# Sequential edits to an antibody Fv against a bacterial mRNA-degrading endonuclease

The target was an mRNA-degrading endonuclease from Chloroflexota, an enzyme that cuts messenger RNA; the sequence used may be one domain of it. The binder was an antibody Fv, a heavy and a light variable domain that present six binding loops, CDR-H1 to H3 and CDR-L1 to L3. Every structure and every outcome below was computed; none was measured in an experiment. Residues are numbered sequentially along each chain, not by an antibody scheme.

Target sequence: MTECPDRGDLITCYFGDTSGHEQSGYRRALVLSPIVINYPSHLAIVCPTTNQKRGYPFEVDIPEGLKVTGVILVNQLRTVDWSSRNVEIIDHLPKYELSKVQSLIAKLIF

Starting design: VH: QVQLVQSGAEVKKPGSSVKVSCKASGGSSGAYYYSWVRQAPGQGLEWMGGIVNLAGVINYAQKFQGRVTITADESTSTAYMELSSLRSEDTAVYYCARQDLSRRSNTVMDIWGQGTMVTVSS VL: DIQMTQSPSTLSASVGDRVTITCRASQSVRTKLAWYQQKPGKAPKLLIYKASTLQSGVPSRFSGSGSGTEFTLTISSLQPDDFATYYCQQYSSKPFTFGGGTKVEIK

The two are predicted to dock like this:
Amino acid sequence: MTECPDRGDLITCYFGDTSGHEQSGYRRALVLSPIVINYPSHLAIVCPTTNQKRGYPFEVDIPEGLKVTGVILVNQLRTVDWSSRNVEIIDHLPKYELSKVQSLIAKLIF
Amino acid sequence: QVQLVQSGAEVKKPGSSVKVSCKASGGSSGAYYYSWVRQAPGQGLEWMGGIVNLAGVINYAQKFQGRVTITADESTSTAYMELSSLRSEDTAVYYCARQDLSRRSNTVMDIWGQGTMVTVSS
Amino acid sequence: DIQMTQSPSTLSASVGDRVTITCRASQSVRTKLAWYQQKPGKAPKLLIYKASTLQSGVPSRFSGSGSGTEFTLTISSLQPDDFATYYCQQYSSKPFTFGGGTKVEIK
């Protein structure tokens, strides 16, 4: 069942772009945008995760003990239509790691 | 238990406007989506639009775009719907309904106001 | 807009009858479908959401089924309190849209 995702949620979602160099396919992701925006817009801003750590500056480690492992790819943020997809909320990122992601996003955009 | 208490019945002339209020009693300091749904006498239910109380993000049904204004006042836990350029066809009971966005159960409009009768007559 | 077609529009039944009401969406709403009961002069009351999940406090004689475009509300043994009008509503996309209603009357 699809629930409206909230900031900090770790979800499963399908990224349908198979062209270019961006991550595509069925992925786990971190939700960045808050539920108060996501619910009325039907959209959520997310960063995908991967188990293929490369040590790049825009990777944030996912802490031990979560149902999602690996790193968050902060430079691959995108918008998804959570309401038309089979989104499942599977865990929640702790505040410390979420703050690191937010700081990196700030460097990317500001 | 939270109740949605709406403003009282109104009788309006064609061409005027009406503003209906919907107050959440019992306090609520969370993220909520307030919907407005109307029902003409003997007719079905029609969704008009809704608003997220905290962010002020608004959705309008296209049928009402340009005539309806939906607002919320978080300090008083009150949502408002204003319908302008009233016609006799706007005679209906107007309901507010609320959804708690902090709940992951993904419920929809589970708390409803008592309804406000708006009669448009010349 | 997703159109919701509800049938029948009126249904005559006796206490104890099994009542089935159907709702059809013009395009898939997946499981984002709710059922409401409304009595005259009262606000609608949520019965079922997510197509089949019973709202807290609703009697177990009510059940919902379906996904995609076809949905059913069933009352397994009609009680006197169940004579009312029933509406389906999709909440998959805005605008939220309701079926035309099914009035369940005493036979």
């Amino acid at each position: 069942m699809t629930e409206c995702p909230d900031r900090g949620d770790l979800i499963t979602c399908y990224f349908g772009d198979t062209s270019g160099h961006e991550q595509s396919g069925y992925r786990r992701a971190l939700v960045l945008s808050p539920i108060v925006i996501n619910y009325p817009s039907h959209l959520a801003i997310v960063c995908p995760t991967t188990n293929q750590k490369r040590g790049y500056p825009f990777e944030v480690d996912i802490p031990e003990g979560l149902k999602v492992t690996g790193v968050i790819l902060v430079n691959q943020l995108r918008t998804v239509d959570w309401s038309s997809r089979n989104v499942e909320i599977i865990d929640h990122l702790p505040k410390y790691e979420l703050s690191k992601v937010q700081s990196l996003i700030a460097k990317l955009i500001f | 238990q939270v109740q949605l208490v709406q403003s009282g019945a109104e009788v309006k002339k064609p061409g005027s406007s009406v503003k209906v209020s919907c107050k959440a009693s019992g306090g609520s300091s969370g993220a909520y989506y307030y919907s407005w749904v109307r029902q003409a006498p003997g007719q079905g239910l029609e969704w008009m639009g809704g608003i997220v109380n905290l962010a002020g993000v608004i959705n309008y049904a296209q049928k009402f775009q340009g005539r309806v204004t939906i607002t919320a006042d978080e300090s008083t836990s009150t949502a408002y719907m204003e319908l302008s350029s009233l016609r006799s066809e706007d005679t209906a009971v107007y309901y507010c309904a609320r959804q708690d966005l902090s709940r992951r159960s993904n419920t929809v409009m589970d708390i409803w106001g008592q309804g406000t009768m708006v009669t448009v007559s010349s | 807009d997703i159109q919701m077609t509800q049938s029948p529009s009126t249904l005559s039944a006796s206490v104890g009858d099994r009542v089935t009401i159907t709702c059809r969406a013009s395009q898939s709403v997946r499981t984002k479908l709710a059922w409401y009961q409304q009595k005259p002069g009262k606000a609608p009351k949520l019965l079922i959401y997510k197509a089949s999940t019973l709202q807290s406090g609703v009697p177990s004689r009510f059940s919902g089924s379906g996904s995609g475009t076809e949905f059913t509300l069933t009352i397994s043994s009609l009680q006197p309190d169940d004579f009312a009008t029933y509406y389906c509503q999709q909440y998959s996309s805005k605008p939220f849209t309701f079926g035309g209603g099914t009035k369940v009357e005493i036979k």

The starting design could not be placed on the target with confidence, so none of its contacts could be described. It served as the first incumbent, the design against which the next was compared. A design predicted to bind more strongly replaced it; otherwise the incumbent stayed.

1. The first design combined heavy A31K in CDR-H1 with heavy L54V in CDR-H2. Predicted binding was stronger, and this design became the incumbent. Both new side chains lay against target V36, on a helix. With no dependable starting pose to compare, the contacts could not show what had changed, or which edit mattered.

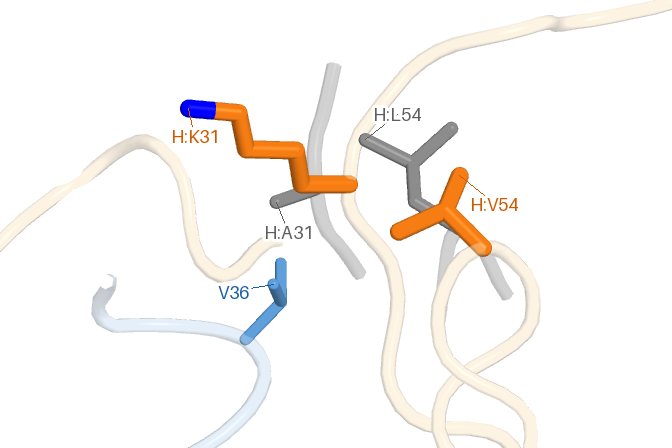
Heavy A31K and L54V beside target V36, with the old side chains in gray, the new ones in orange and the target residue in blue. Dashes in these pictures mark polar contacts in a single prediction; a bond that most other predictions lack is treated as absent in the text.

2. Heavy N59Y in CDR-H2 and heavy L101W in CDR-H3 were made together. Predicted binding was far weaker, and the incumbent stayed. In the incumbent, N59 touched target P40 and hydrogen-bonded to its backbone, while L101 rested on target V36 and Y39. The new design had no dependable pose. Both replacements are much bulkier, so crowding is a possible reason, though the pair cannot be separated.

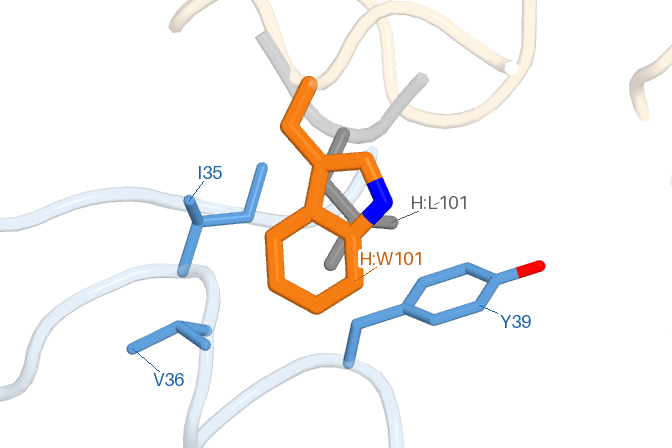
Heavy L101W, drawn with target I35, V36 and Y39.

3. The next design carried heavy V54I and heavy S105Y, the latter in CDR-H3. Predicted binding was about the same, and the edits were not kept. I54 stayed against target V36, as V54 had. Y105 lay on target E3, where S105 had made no lasting contact. The extra contact brought no predicted gain, and the contacts do not say why.

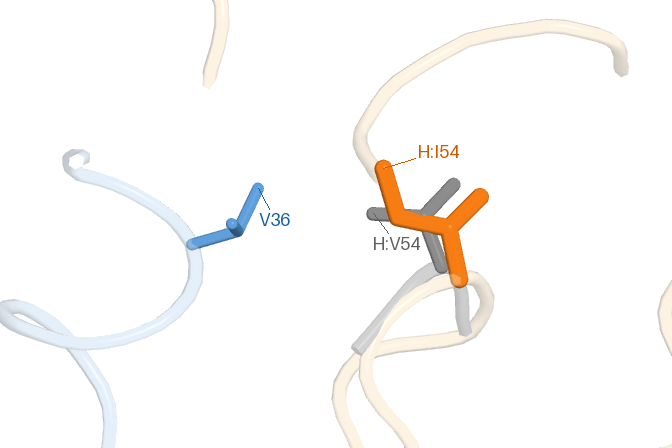
Heavy V54I, drawn with target V36.

4. Heavy V52N in CDR-H2 was paired with light F96Y in CDR-L3. Predicted binding was far weaker, and the incumbent was retained. V52 had sat against target V36 and P40, whereas F96 had only grazed target Y39. Neither new side chain could be placed reliably. Asparagine is polar and probably suited this nonpolar spot poorly, but the effect of F96Y was not isolated.

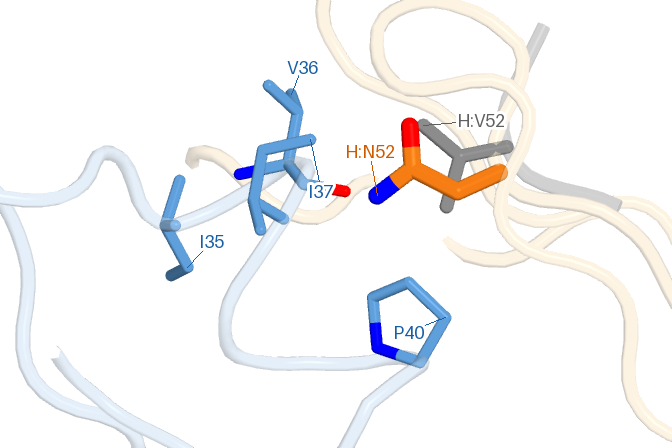
Heavy V52N, laid onto the earlier design's pose, with target I35, V36, I37 and P40.

5. With heavy K31Y and heavy V54L, the second restoring the starting residue at 54, predicted binding was far weaker. The incumbent did not change. K31 and V54 had both rested on target V36; after the edits no dependable pose remained. Tyrosine and leucine could each touch a nonpolar residue in principle, so the lost contacts alone do not explain the size of the drop.

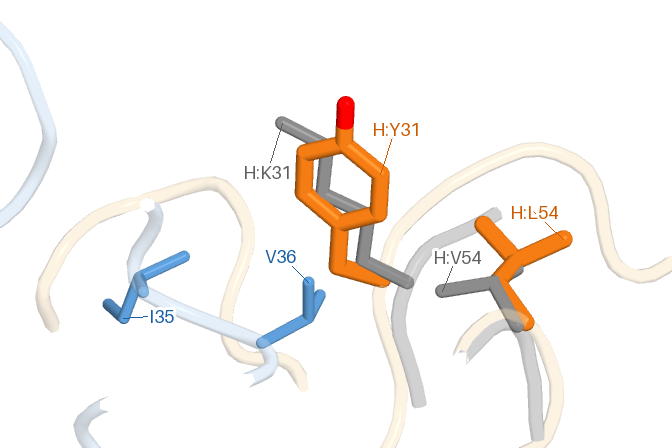
Heavy K31Y and V54L, drawn with target I35 and V36.

6. Heavy V52I was made alongside light R30S in CDR-L1. Predicted binding was again far weaker, and neither edit was carried forward. V52 had contacted target V36 and P40, and light R30 had hydrogen-bonded to target N86, in a loop. Neither replacement had a reliable position. Isoleucine is only slightly larger than valine, and serine is much shorter than arginine; which change did the harm is unresolved.

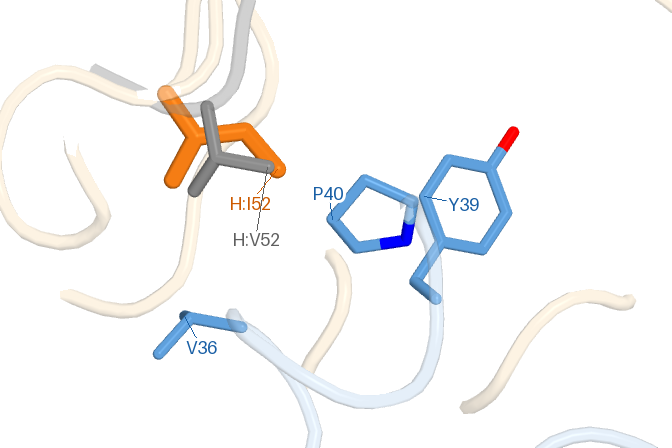
Heavy V52I, drawn with target V36, Y39 and P40.

7. Heavy S105P and light S93R, in CDR-L3, came next. Predicted binding was stronger, and this design became the incumbent. P105 only grazed target M1 and E3. R93 did more: where S93 had merely brushed target H42, the arginine lay on it, hydrogen-bonded to target S83 and formed a salt bridge with target D81. Elsewhere, heavy R104 and N106 gained hydrogen bonds to the backbone of target C4, and light K94 settled on target Y39. The pairing of arginine with an acidic residue is a likely contributor, but the edits were not tested apart.

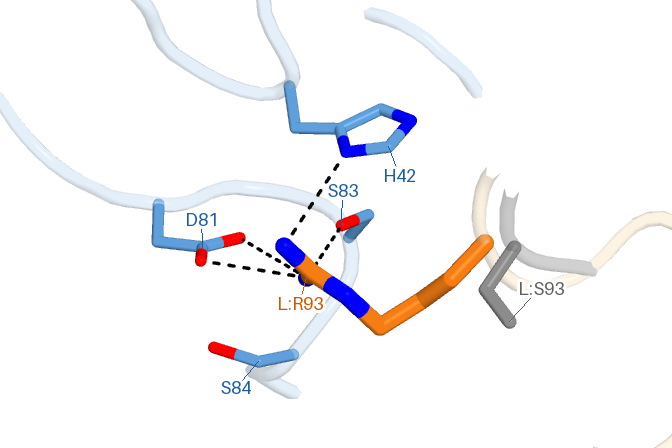
Light S93R, drawn with target H42, D81, S83 and S84.

8. A single edit, light S92K in CDR-L3, followed. Predicted binding was stronger, and the design was carried forward as the incumbent. The gain belongs to this edit, yet the visible change was small: S92 had skimmed target S83, and K92 skimmed both S83 and S84. Such light contacts do not account for the improvement.

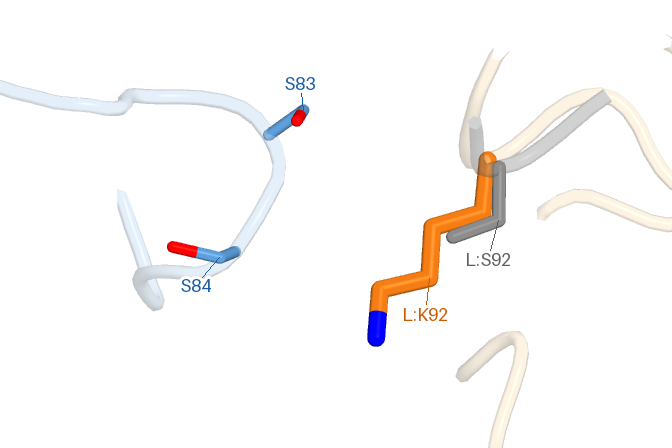
Light S92K, drawn with target S83 and S84.

9. Light K50M, in CDR-L2, was tested alone. Predicted binding was about the same, and the incumbent stayed. K50 had lain against target M1, at the start of the chain; M50 only brushed target T2. The lysine's contact therefore seems to have mattered little.

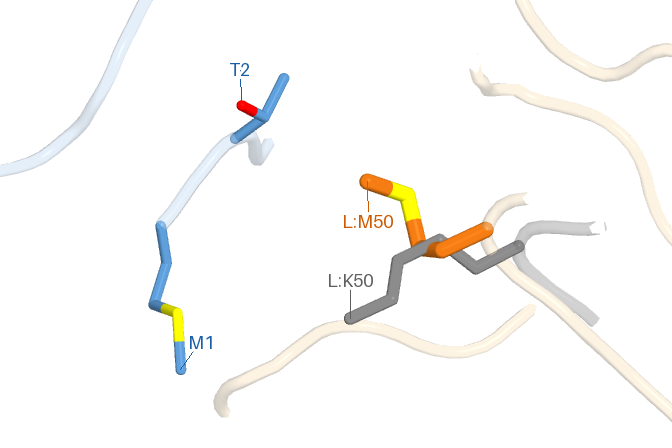
Light K50M, drawn with target M1 and T2.

10. Heavy I58T in CDR-H2 was joined with heavy Q99L in CDR-H3. Predicted binding was about the same, so the incumbent remained. Position 58 had no lasting target contact before or after. Q99 had touched target Y39 and hydrogen-bonded to it; L99 kept the touch without the bond. Heavy K31 lost a salt bridge with target D6, while light R30 gained a hydrogen bond to the backbone of target R85 and light K94 came to rest on target H42. These gains may have offset the losses.

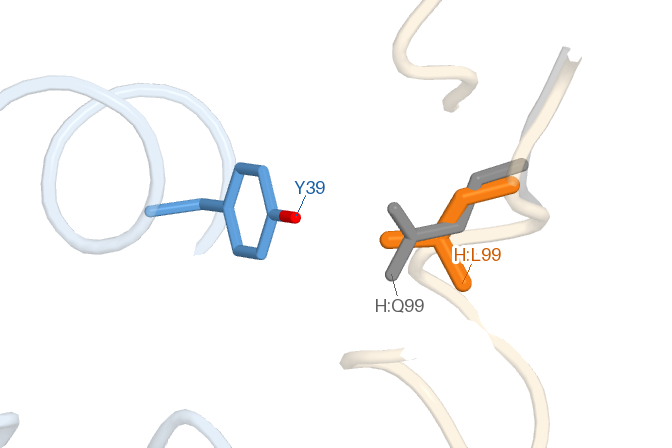
Heavy Q99L, drawn with target Y39.

11. Heavy Y33Q in CDR-H1 was combined with heavy N59I in CDR-H2. Predicted binding was far weaker, and the incumbent was kept. Y33 had lain on target Y39, and N59 had touched target P40 while hydrogen-bonding to its backbone. The new design had no dependable pose. Isoleucine's side chain cannot hydrogen-bond, and glutamine lacks tyrosine's aromatic ring; either loss could have contributed.

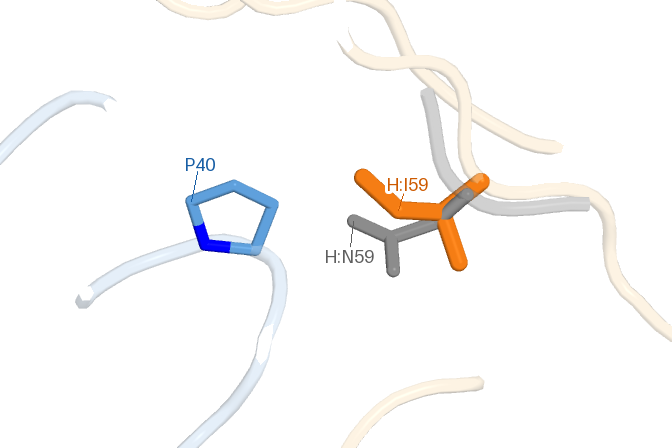
Heavy N59I, drawn with target P40.

12. Two CDR-H3 edits, heavy L101G and heavy R104H, were made together. Predicted binding was far weaker, and neither was retained. L101 had rested on target I35 and Y39. R104 had formed salt bridges with target E3 and D9 and a hydrogen bond to the backbone of target C4. No reliable pose was left. Glycine has no side chain with which to cover nonpolar residues, and histidine is shorter than arginine and less reliably charged, but the two effects cannot be told apart.

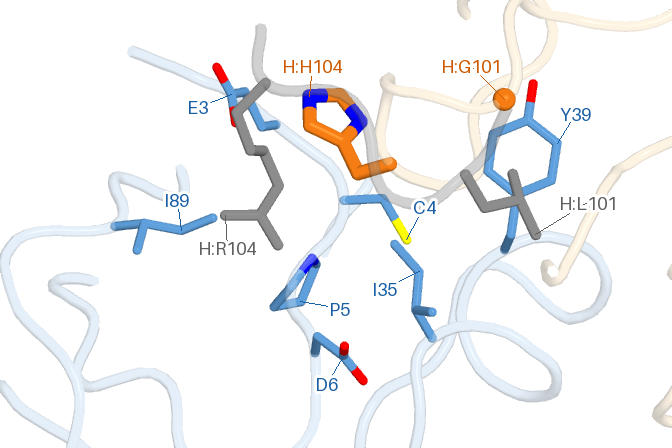
Heavy R104H and L101G, laid onto the earlier design's pose, with target E3, C4, P5, D6, I35, Y39 and I89.

13. Heavy K31A and light R93S returned both positions to their starting residues. Predicted binding was far weaker, and the incumbent stayed in place. K31 had contacted target V36 and formed a salt bridge with target D6; A31 only grazed V36. R93 had bridged to target D81, hydrogen-bonded to target H42 and S83 and lain on H42; S93 just brushed H42. Light K94 shifted too, leaving target Y39 and exchanging a backbone hydrogen bond to H42 for a side-chain one. Losing two positive charges that faced acidic residues probably hurt, in shares that are unknown.

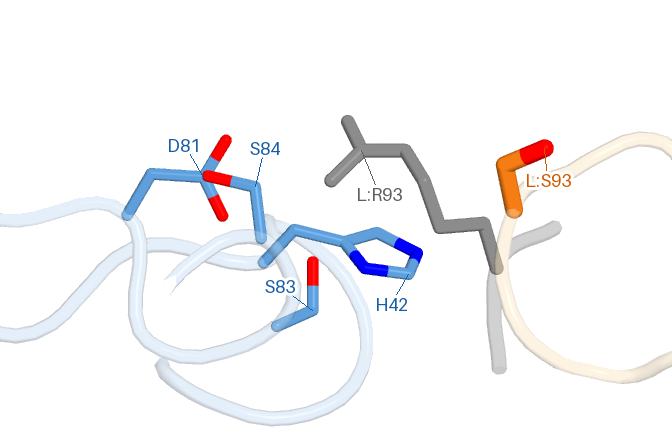
Light R93S, drawn with target H42, D81, S83 and S84.

14. Heavy K31Y was paired with heavy R104N. Predicted binding was far weaker, and the incumbent was unchanged. Y31 still lay against target V36 but lacked the salt bridge K31 had made with target D6. N104 made no lasting contact, where R104 had bridged to target E3 and D9 and hydrogen-bonded to the backbone of target C4. Light K50 also left target M1, and light R93 lost its hydrogen bond to target H42. Asparagine is neutral and cannot replace arginine's salt bridges, a likely part of the loss.

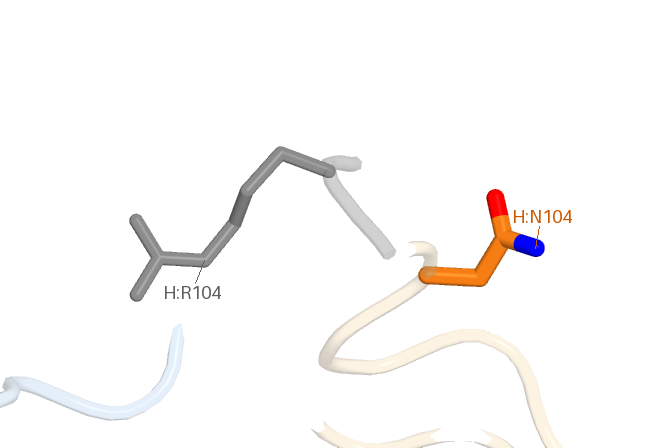
Heavy R104N, with the old binder laid onto the new pose; no target residue is close enough to be drawn.

15. Heavy N106K and heavy T107I, neighbors in CDR-H3, were introduced together. Predicted binding was stronger, and this design took over as the incumbent. N106 had touched target E3 and hydrogen-bonded to the backbone of target C4; K106 only skimmed E3. I107 lay on target Y39, where T107 had made no lasting contact. Heavy L101 also reached target V36, R104 reached target I35, and P105 settled on target M1. In exchange, K31 lost its salt bridge with target D6, R104 lost the one with E3, and Q99 no longer lay on Y39. Greater nonpolar contact may have outweighed these losses, though credit cannot be divided between the edits.

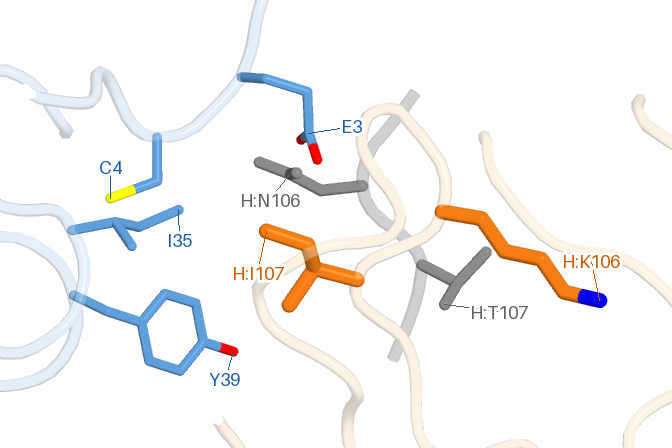
Heavy N106K and T107I, drawn with target E3, C4, I35 and Y39.

16. Heavy R104W was tested alone. Predicted binding was far weaker, and the incumbent stayed. W104 still lay against target M1 and E3, but contact with target I35, the hydrogen bond to the backbone of target C4 and the salt bridge with target D9 were all gone. Heavy P105 also came away from M1. Tryptophan is large but uncharged, so it could not replace the salt bridge, which probably explains part of the drop.

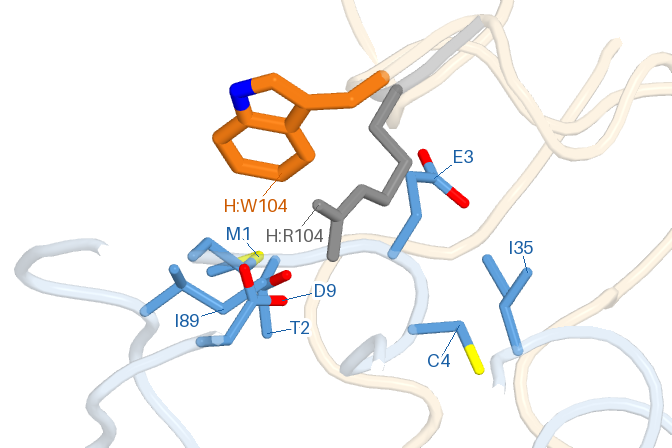
Heavy R104W, drawn with target M1, T2, E3, C4, D9, I35 and I89.

17. Heavy Q99I was also made alone. Predicted binding was about the same, and the incumbent was kept. Q99 had hydrogen-bonded to target Y39, while I99 lay against it instead. A nonpolar contact seems to have substituted adequately for the polar one.

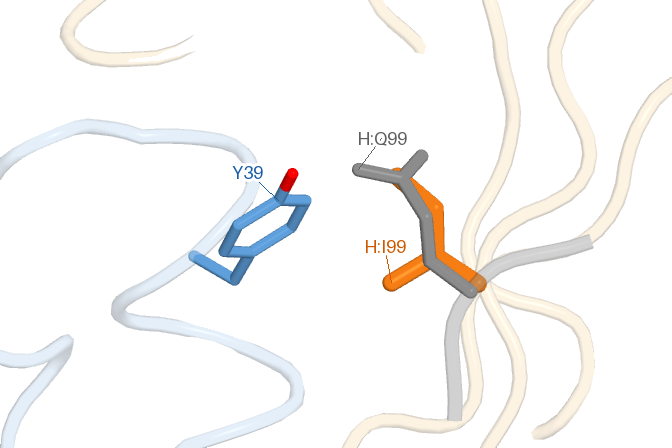
Heavy Q99I, drawn with target Y39.

18. Light K92Y and light R93W placed two aromatic residues side by side in CDR-L3. Predicted binding was weaker, and the incumbent stayed. Y92 gained contact with target S83 and a hydrogen bond to its backbone, where K92 had only grazed it. W93 touched target H42, D81 and S83, but R93's salt bridge with D81 and its hydrogen bonds to S83 and S84 were lost. Light K94 also left H42. Tryptophan's lack of charge is a plausible reason, although both edits changed at once.

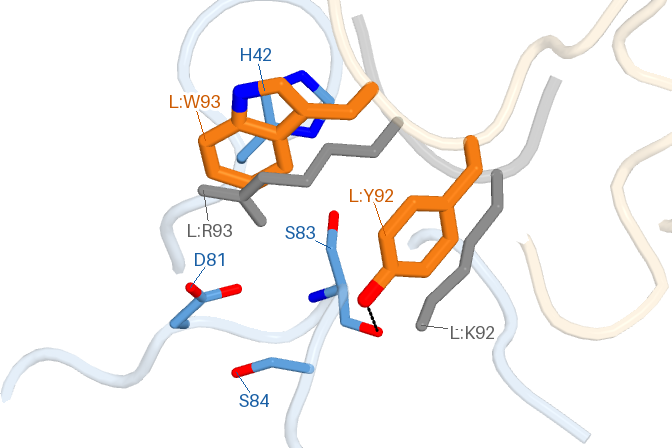
Light R93W and K92Y, drawn with target H42, D81, S83 and S84.

The best design overall was the one from paragraph 15, with heavy K31, V54, P105, K106 and I107 and light K92 and R93. Its predicted binding was far stronger than that of the starting design, and its modelled interface was confident.

Final design: VH: QVQLVQSGAEVKKPGSSVKVSCKASGGSSGKYYYSWVRQAPGQGLEWMGGIVNVAGVINYAQKFQGRVTITADESTSTAYMELSSLRSEDTAVYYCARQDLSRRPKIVMDIWGQGTMVTVSS VL: DIQMTQSPSTLSASVGDRVTITCRASQSVRTKLAWYQQKPGKAPKLLIYKASTLQSGVPSRFSGSGSGTEFTLTISSLQPDDFATYYCQQYKRKPFTFGGGTKVEIK

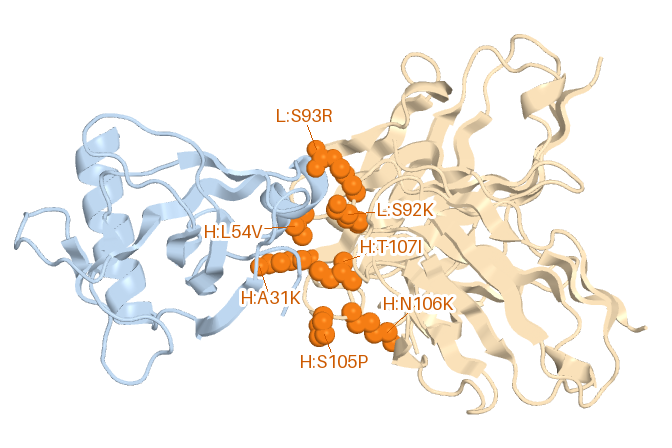
The whole final complex, with the target in pale blue, the binder in pale orange and the side chains that differ from the start as orange spheres.

## What this target wants from a binder

The predictions favor a heavy chain that covers the nonpolar surface around target I35, V36, Y39 and P40. Heavy V52, V54, L101 and I107 supplied compact nonpolar side chains there, and Y33 an aromatic one. Isoleucine seemed acceptable at 54, but not clearly at 52, where both designs with a replacement failed in prediction alongside a second edit. Heavy N59 suited the backbone of P40; tyrosine and isoleucine there each coincided with a large predicted loss, again never alone.

Around this patch, the predictions favor positive charge facing acidic residues. Heavy R104, near target E3 and D9, has the clearest support: tryptophan alone was far worse, and histidine and asparagine fared no better in paired edits. Light R93, facing target D81, is supported by three paired comparisons. Heavy K31 also looks favorable, but its salt bridge with target D6 was absent from the best design, so charge pairing may not be its main role. Light K92 helped on its own for reasons the contacts do not reveal.

Some positions appeared tolerant: heavy Q99 accepted isoleucine, and light K50 accepted methionine, with little predicted change. What the predictions advise against is giving up the arginine at heavy 104, trading the one at light 93 for serine or tryptophan, or disturbing heavy Y33, V52, N59 or L101 without testing each edit alone.